Biochemist: The target is a DUF4145 domain-containing protein: MMKFLLGLLGFKSRSNFKKVDWLAVDVKLRQFNQMSLSADQATKKQLLIQADNLVDQILKQSSTRGQTMGERLKALRSILPSKLYSRLWQAHIKRNELVHESDSFVADWEIQKHLQSFKEAIEYLRGR

The starting nanobody, numbered sequentially along its chain, is: EVQLAESGGGLVEPGGSLRLSCAASGRISSIDSMGWGRQAPGKQRELVATIGSLGYTGYVDSVKGRFTISRDNAKNTVYLQMNSLKPEDTAVYYCNAREYVSDTSYRLSWGQGTQVTVSS

Predicted starting complex, target first:
């Protein structure tokens, strides 16, 4: 009764992270580790752009609701711990900065901070 | 809600040095990072140096090795030590702070600017 009612009301997660191709995710995460060693600004920017895209690919494969990445990220508010949710958004905002500003700059400490945020969000979703 | 006040600009000969200061006040507990940008005449503002809350620093290539950003947490002040100044460093220098405003947004606040002129 209780489980059936929760299923009807959608209280079960509408996202299914077991559908995600986690082997492909692991390949990308290894690539990000290698890219993080580069001194090159273009590689650093691509790292954050690709990590942001990987999160959205996970959300799409899991059928997380939303027509845009911003909408899909907002759907994570009820799934992620609040501090991790905020850190993921901070990383996404930095990626948007890098895409919209051709002369943008990213420091090594920013790369490590936001890459860690993406990785922690991805690992949290893996355990769902 | 964060106020930033720059000082220390001036006129200097090529090869000279200047030290800029930026005092942060207001709601400073939300500051995630601080830094310096500059805007030369007829150009867009560019970031120059940044310092995170843990003290790690970053620089654009054009100033690396010549400029040093540092912070005094007790005074909520960041400094930019500028050595080996070149005419192309001439610009208005702006302090900035990146702060939390919500779970989904940051604010990048800028100060009023201080003029640095490198001229023979």
């Amino acid at each position: 009764m209780m489980k059936f009612l929760l299923g009807l009301l959608g209280f079960k997660s509408r996202s299914n992270f077991k559908k995600v191709d986690w082997l492909a995710v692991d390949v990308k995460l290894r690539q990000f580790n290698q890219m993080s060693l580069s001194a090159d600004q273009a590689t650093k920017k691509q790292l954050l752009i690709q990590a942001d895209n990987l999160v959205d690919q996970i959300l799409k494969q899991s059928s997380t609701r939303g027509q845009t990445m911003g909408e899909r990220l907002k759907a994570l508010r009820s799934i992620l711990p609040s501090k991790l949710y905020s850190r993921l958004w901070q990383a996404h905002i930095k990626r948007n900065e890098l895409v919209h500003e051709s002369d943008s700059f990213v420091a090594d400490w920013e790369i490590q901070k936001h890459l860690q945020s993406f990785k922690e969000a991805i690992e949290y979703l893996r355990g769902r | 809600e964060v106020q930033l006040a720059e000082s220390g600009g001036g006129l200097v000969e090529p090869g000279g040095s200047l030290r800029l200061s930026c005092a942060a006040s207001g709601r400073i507990s939300s500051i995630d990072s601080m830094g310096w940008g500059r805007q030369a005449p007829g150009k867009q503002r560019e970031l120059v140096a940044t310092i995170g809350s843990l003290g790690y620093t970053g620089y654009v290539d054009s100033v690396k090795g010549r400029f040093t950003i540092s912070r005094d947490n007790a005074k909520n002040t960041v400094y930019l030590q500028m050595n080996s100044l070149k005419p192309e460093d001439t610009a208005v220098y702006y302090c900035n702070a990146r702060e939390y405003v919500s779970d989904t947004s940051y604010r990048l606040s800028w100060g009023q600017g201080t003029q640095v002129t490198v001229s023979s």

Every structure and binding outcome here is computed, and none is measured.

Is Y59E in the binder a favourable change for binding the target?

Structural biologist: It is predicted to be neutral, so the starting design remains the running best. Tyrosine at this CDR2 position only grazes the target's F105, as does glutamate, so there seems to be little to lose or gain.

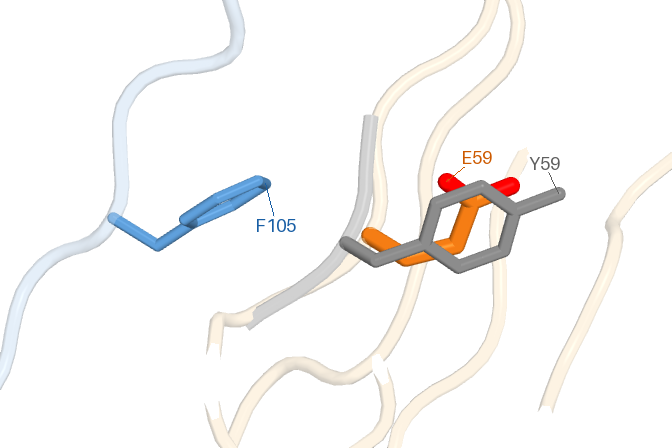
Y59E beside target F105, with the old side chain gray, the new one orange and target residues blue. Throughout, dashed lines are the polar contacts of just the one model drawn; only those that persist from model to model count as bonds in the text.

Biochemist: What's the likely effect of Y106L?

Structural biologist: Likely a gain in binding, and this candidate becomes the running best. Both side chains rest against the target's I93 from CDR3, but the smaller, aliphatic leucine may fit that hydrophobic partner better. Elsewhere, binder T50 gains a hydrogen bond to target W109.

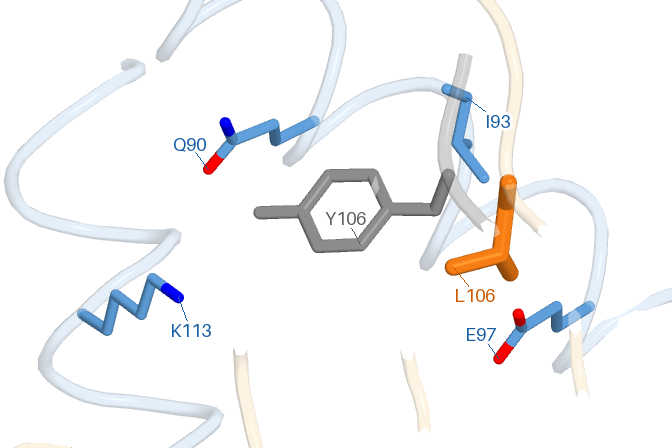
Y106L with target Q90, I93, E97 and K113.

Biochemist: Does R98E+Y100L+D103N reduce the binder's affinity?

Structural biologist: Yes, predicted affinity falls sharply, and the candidate is dropped. In the running best's CDR3, R98 forms a salt bridge with target E97, Y100 lies against target Q90 and I93, and D103 pairs with target R77 and hydrogen-bonds to target S86. The altered binder cannot be placed reliably, so its contacts are unknown. Glutamate might repel E97, but no single replacement can be blamed.

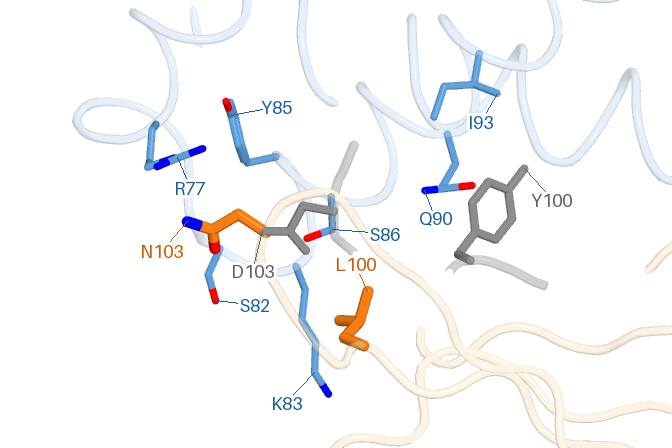
D103N and Y100L with target residues including R77, S86, Q90 and I93.

Biochemist: Does G52N strengthen or weaken the complex?

Structural biologist: It strengthens the modelled complex and joins the running best. Glycine in CDR2 hardly reaches the target's W109, whereas asparagine settles against it. Adding a side chain probably covers more of the broad indole ring.

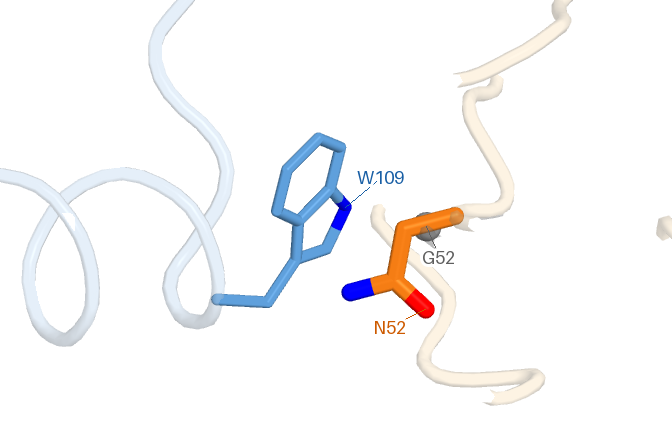
G52N beside target W109.

Biochemist: Does T50S leave affinity intact?

Structural biologist: No, predicted affinity drops, so threonine stays. Serine preserves this CDR2 residue's hydrogen bond to target W109 but loses the packing against it. That suggests threonine's extra methyl group does useful work.

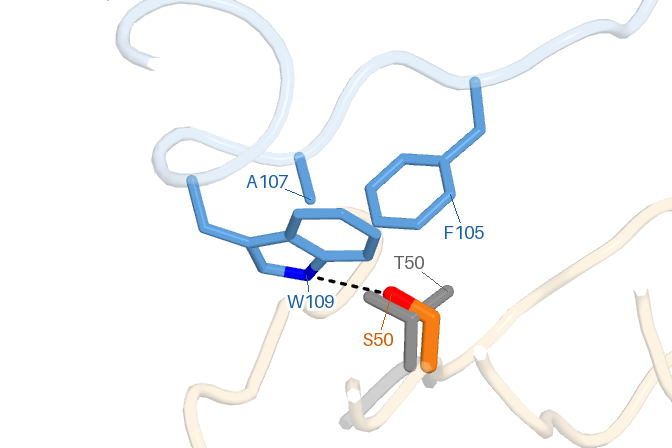
T50S with target F105, A107 and W109.

Biochemist: Is L54K+Y56N+L106Y a favourable change?

Structural biologist: No, it is predicted to be unfavourable and is set aside. In CDR2, position 54 has no lasting target contact either way, and N56 meets target W109 as tyrosine does. Position 106 still touches target I93, but binder T50 loses its hydrogen bond. Undoing the helpful Y106L plausibly contributes, though the effects aren't separated here.

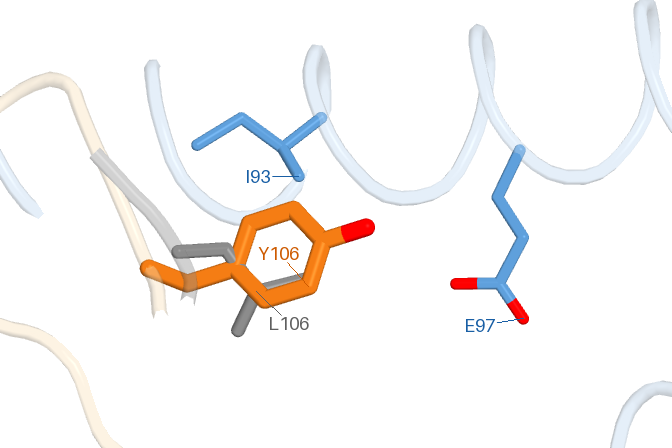
L106Y with target I93 and E97.

Biochemist: What's the likely effect of D103E?

Structural biologist: Likely no real change in binding, so the running best keeps aspartate. The longer glutamate stays against target Y85, gives up the hydrogen bond to target S86 and forms a salt bridge with target R77. The exchange may roughly cancel out.

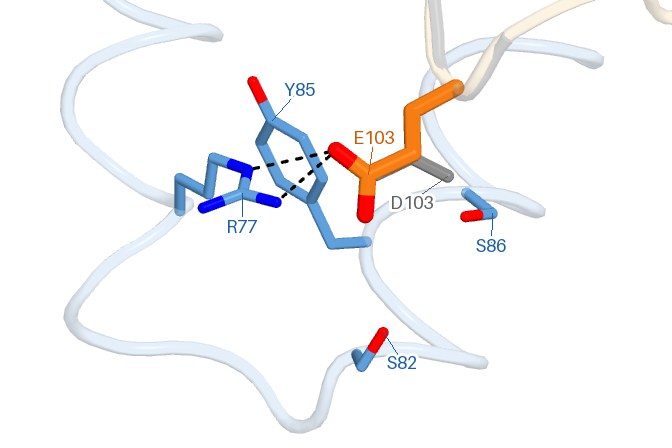
D103E with target R77, S82, Y85 and S86.

Biochemist: Does R98P reduce affinity for the target?

Structural biologist: Yes, it greatly reduces predicted affinity and is discarded. Arginine pairs with target E97, despite the like charge of target K94 nearby. Proline makes no consistent contact, and the binder docks differently. Losing the salt bridge is a plausible cause, and proline's rigid backbone may also reshape CDR3.

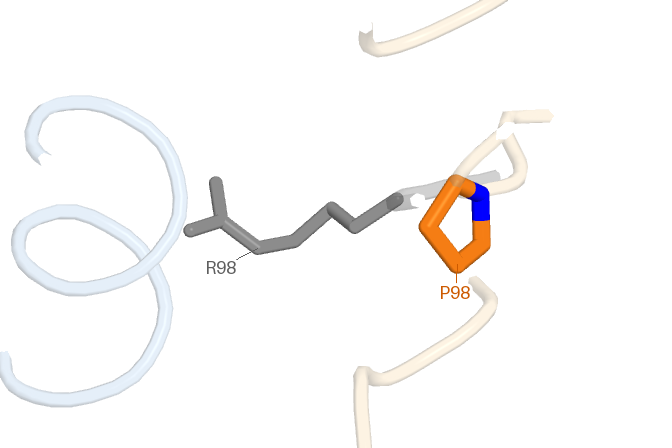
R98P with the old binder laid onto the new pose, and no target residue close enough to draw.

Biochemist: On the present running best, does Y59E strengthen or weaken the complex?

Structural biologist: It is predicted to do neither, and tyrosine stays. Either residue again merely brushes target F105. The hydrogen bond from binder T50 to target W109 disappears without evident cost, which suggests it matters little.

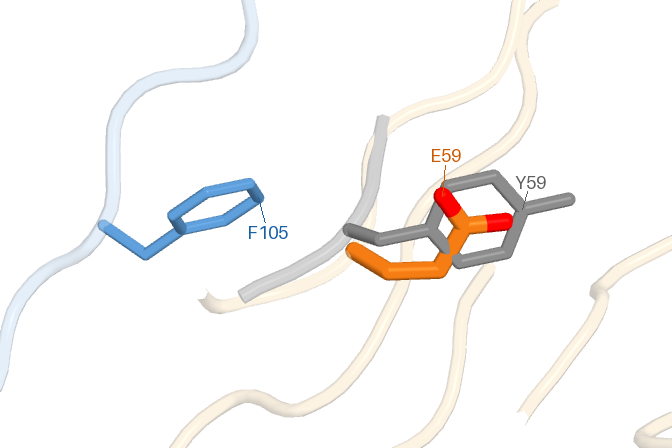
Y59E beside target F105.

Biochemist: Does Y56F+R98N+Y100L leave affinity intact?

Structural biologist: No, computed affinity drops steeply, and none of these is kept. F56 still lies against target W109, but N98 loses the salt bridge to target E97, and L100 holds on to target Q90 while losing I93. Binder T50 and D103 also lose their hydrogen bonds, though D103 still touches target S86. The missing arginine is a reasonable suspect, but the other replacements could share the cost.

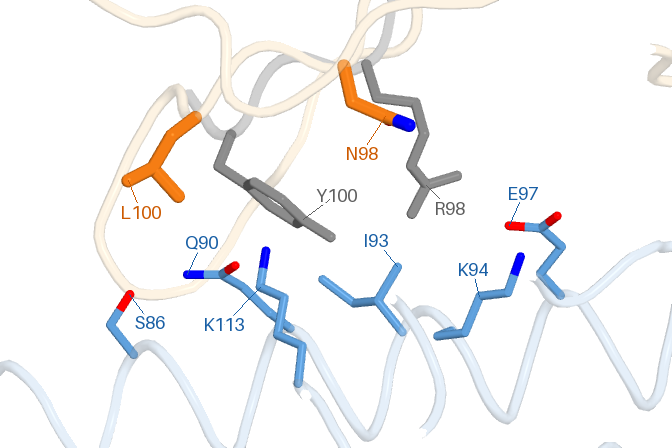
Y100L and R98N with target residues including Q90, I93, K94 and E97.

Biochemist: Is Y100D a favourable change?

Structural biologist: No, the prediction is unfavourable, so tyrosine remains. Its ring spans target Q90 and I93, while the short, charged aspartate scarcely reaches Q90. Binder L106 picks up contact with Q90, and binder D103 trades its hydrogen bond to target S86 for simple packing. These adjustments apparently don't make up for the ring.

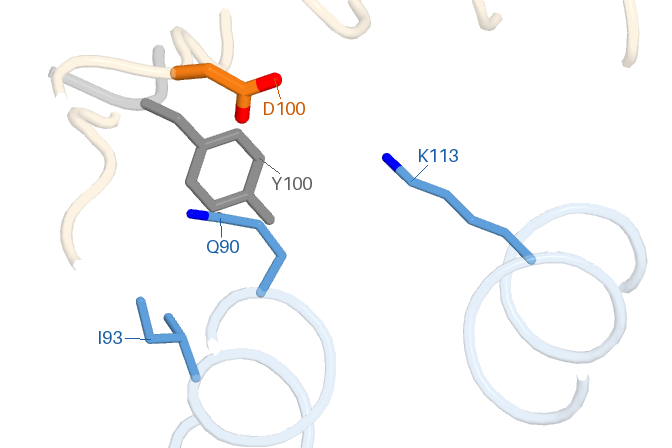
Y100D with target Q90, I93 and K113.

Biochemist: What's the likely effect of S105R?

Structural biologist: Binding is expected to stay about the same, and the running best is unchanged. Serine and arginine both just skim target I93 from CDR3, so the added length and charge seem to find no partner.

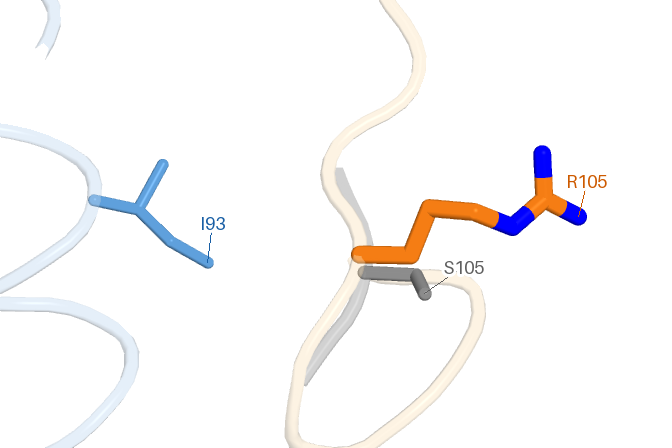
S105R beside target I93.

Biochemist: Does L54K+Y56M+D103Q reduce the binder's affinity?

Structural biologist: No, it raises predicted affinity, and this candidate becomes the running best. K54, like leucine, has no stable target contact, and methionine takes over tyrosine's place against target W109. Q103 keeps the packing on target Y85 and the hydrogen bond to target S86, and adds hydrogen bonds to target S82, including its backbone. Binder T50 loses its hydrogen bond. Glutamine's amide can both donate and accept, which may suit these serines, but the gain belongs to the replacements as a set.

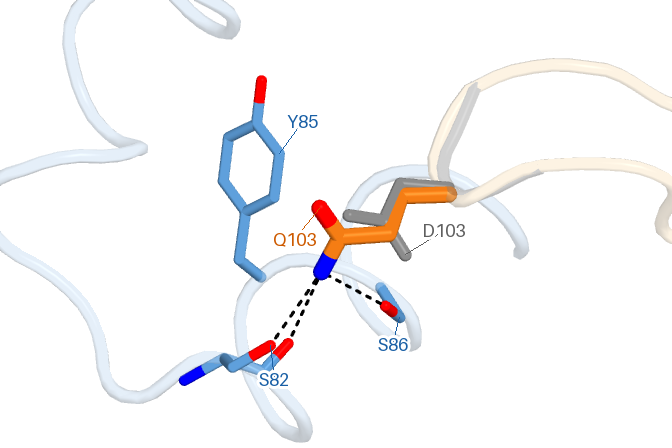
D103Q with target S82, Y85 and S86.

Biochemist: Does N52S strengthen or weaken the complex?

Structural biologist: Neither, by prediction, so asparagine is retained. Serine also sits against target W109, suggesting that a small side chain is enough here. Binder T50 regains its hydrogen bond to W109, while binder T104 loses its packing against target Y85.

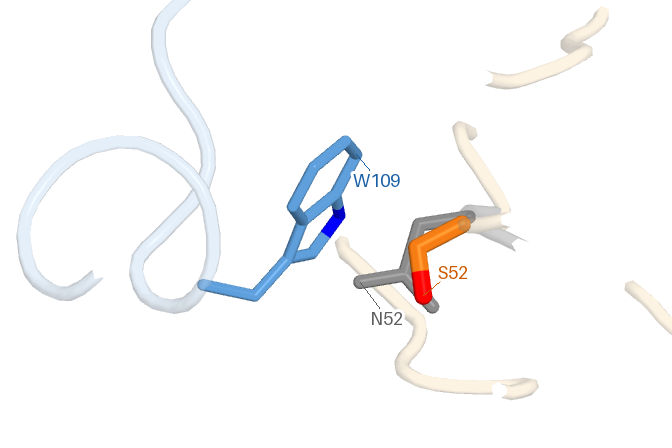
N52S beside target W109.

Biochemist: Does D32V leave affinity intact?

Structural biologist: No, predicted affinity falls a long way, and aspartate stays. This CDR1 residue forms a salt bridge with target K113, whereas valine has no persistent contact. A nonpolar side chain cannot balance the lysine's charge, which probably explains the loss.

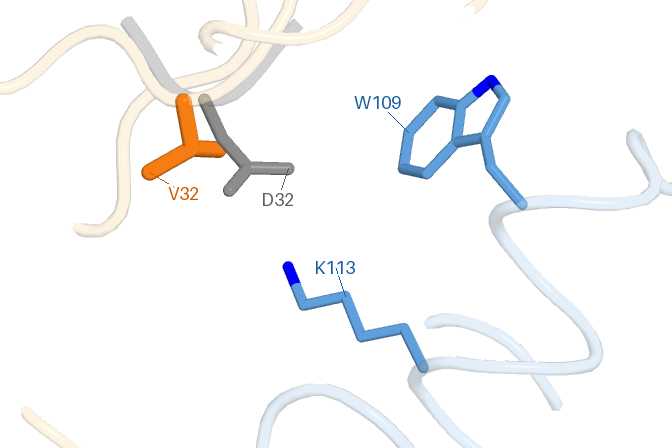
D32V with target W109 and K113.

Biochemist: Which design comes out best overall?

Structural biologist: The one carrying G52N+L54K+Y56M+D103Q+Y106L. It is predicted to bind far better than the start, and its interface is modelled with confidence. Its sequence is: EVQLAESGGGLVEPGGSLRLSCAASGRISSIDSMGWGRQAPGKQRELVATINSKGMTGYVDSVKGRFTISRDNAKNTVYLQMNSLKPEDTAVYYCNAREYVSQTSLRLSWGQGTQVTVSS

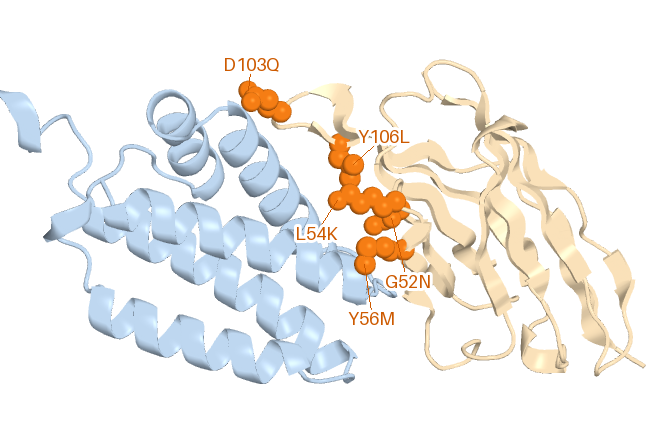
The whole final complex, with the target pale blue, the binder pale orange and side chains that differ from the start as orange spheres.

Biochemist: What does this target want from a binder?

Structural biologist: The predictions favour charge pairing combined with close packing on a largely helical surface. They favour an acid at binder position 32 for target K113, and arginine at 98 for target E97. Every candidate lacking either fares far worse, although the only lone replacement of R98 is proline, which may also disturb the backbone.

Around target W109, they favour threonine at binder position 50, apparently more for its packing than its hydrogen bond, and a small side chain such as asparagine or serine at 52. Binder S33 and M56 complete that patch, while framework residues L47 and V60 lie against target F105.

In CDR3, they favour tyrosine at 100 across target Q90 and I93, and leucine at 106 against I93, with binder T104 meeting target Y85 and W89. Glutamine at 103 appears to suit target S82 and S86, though its benefit is seen only alongside binder K54 and M56.

The changes to avoid are removing either salt bridge, putting a short acid at binder position 100, trimming 50 to serine or leaving 52 as glycine. The charges tried at the binder's fringe positions, 59 and 105, bring no predicted benefit.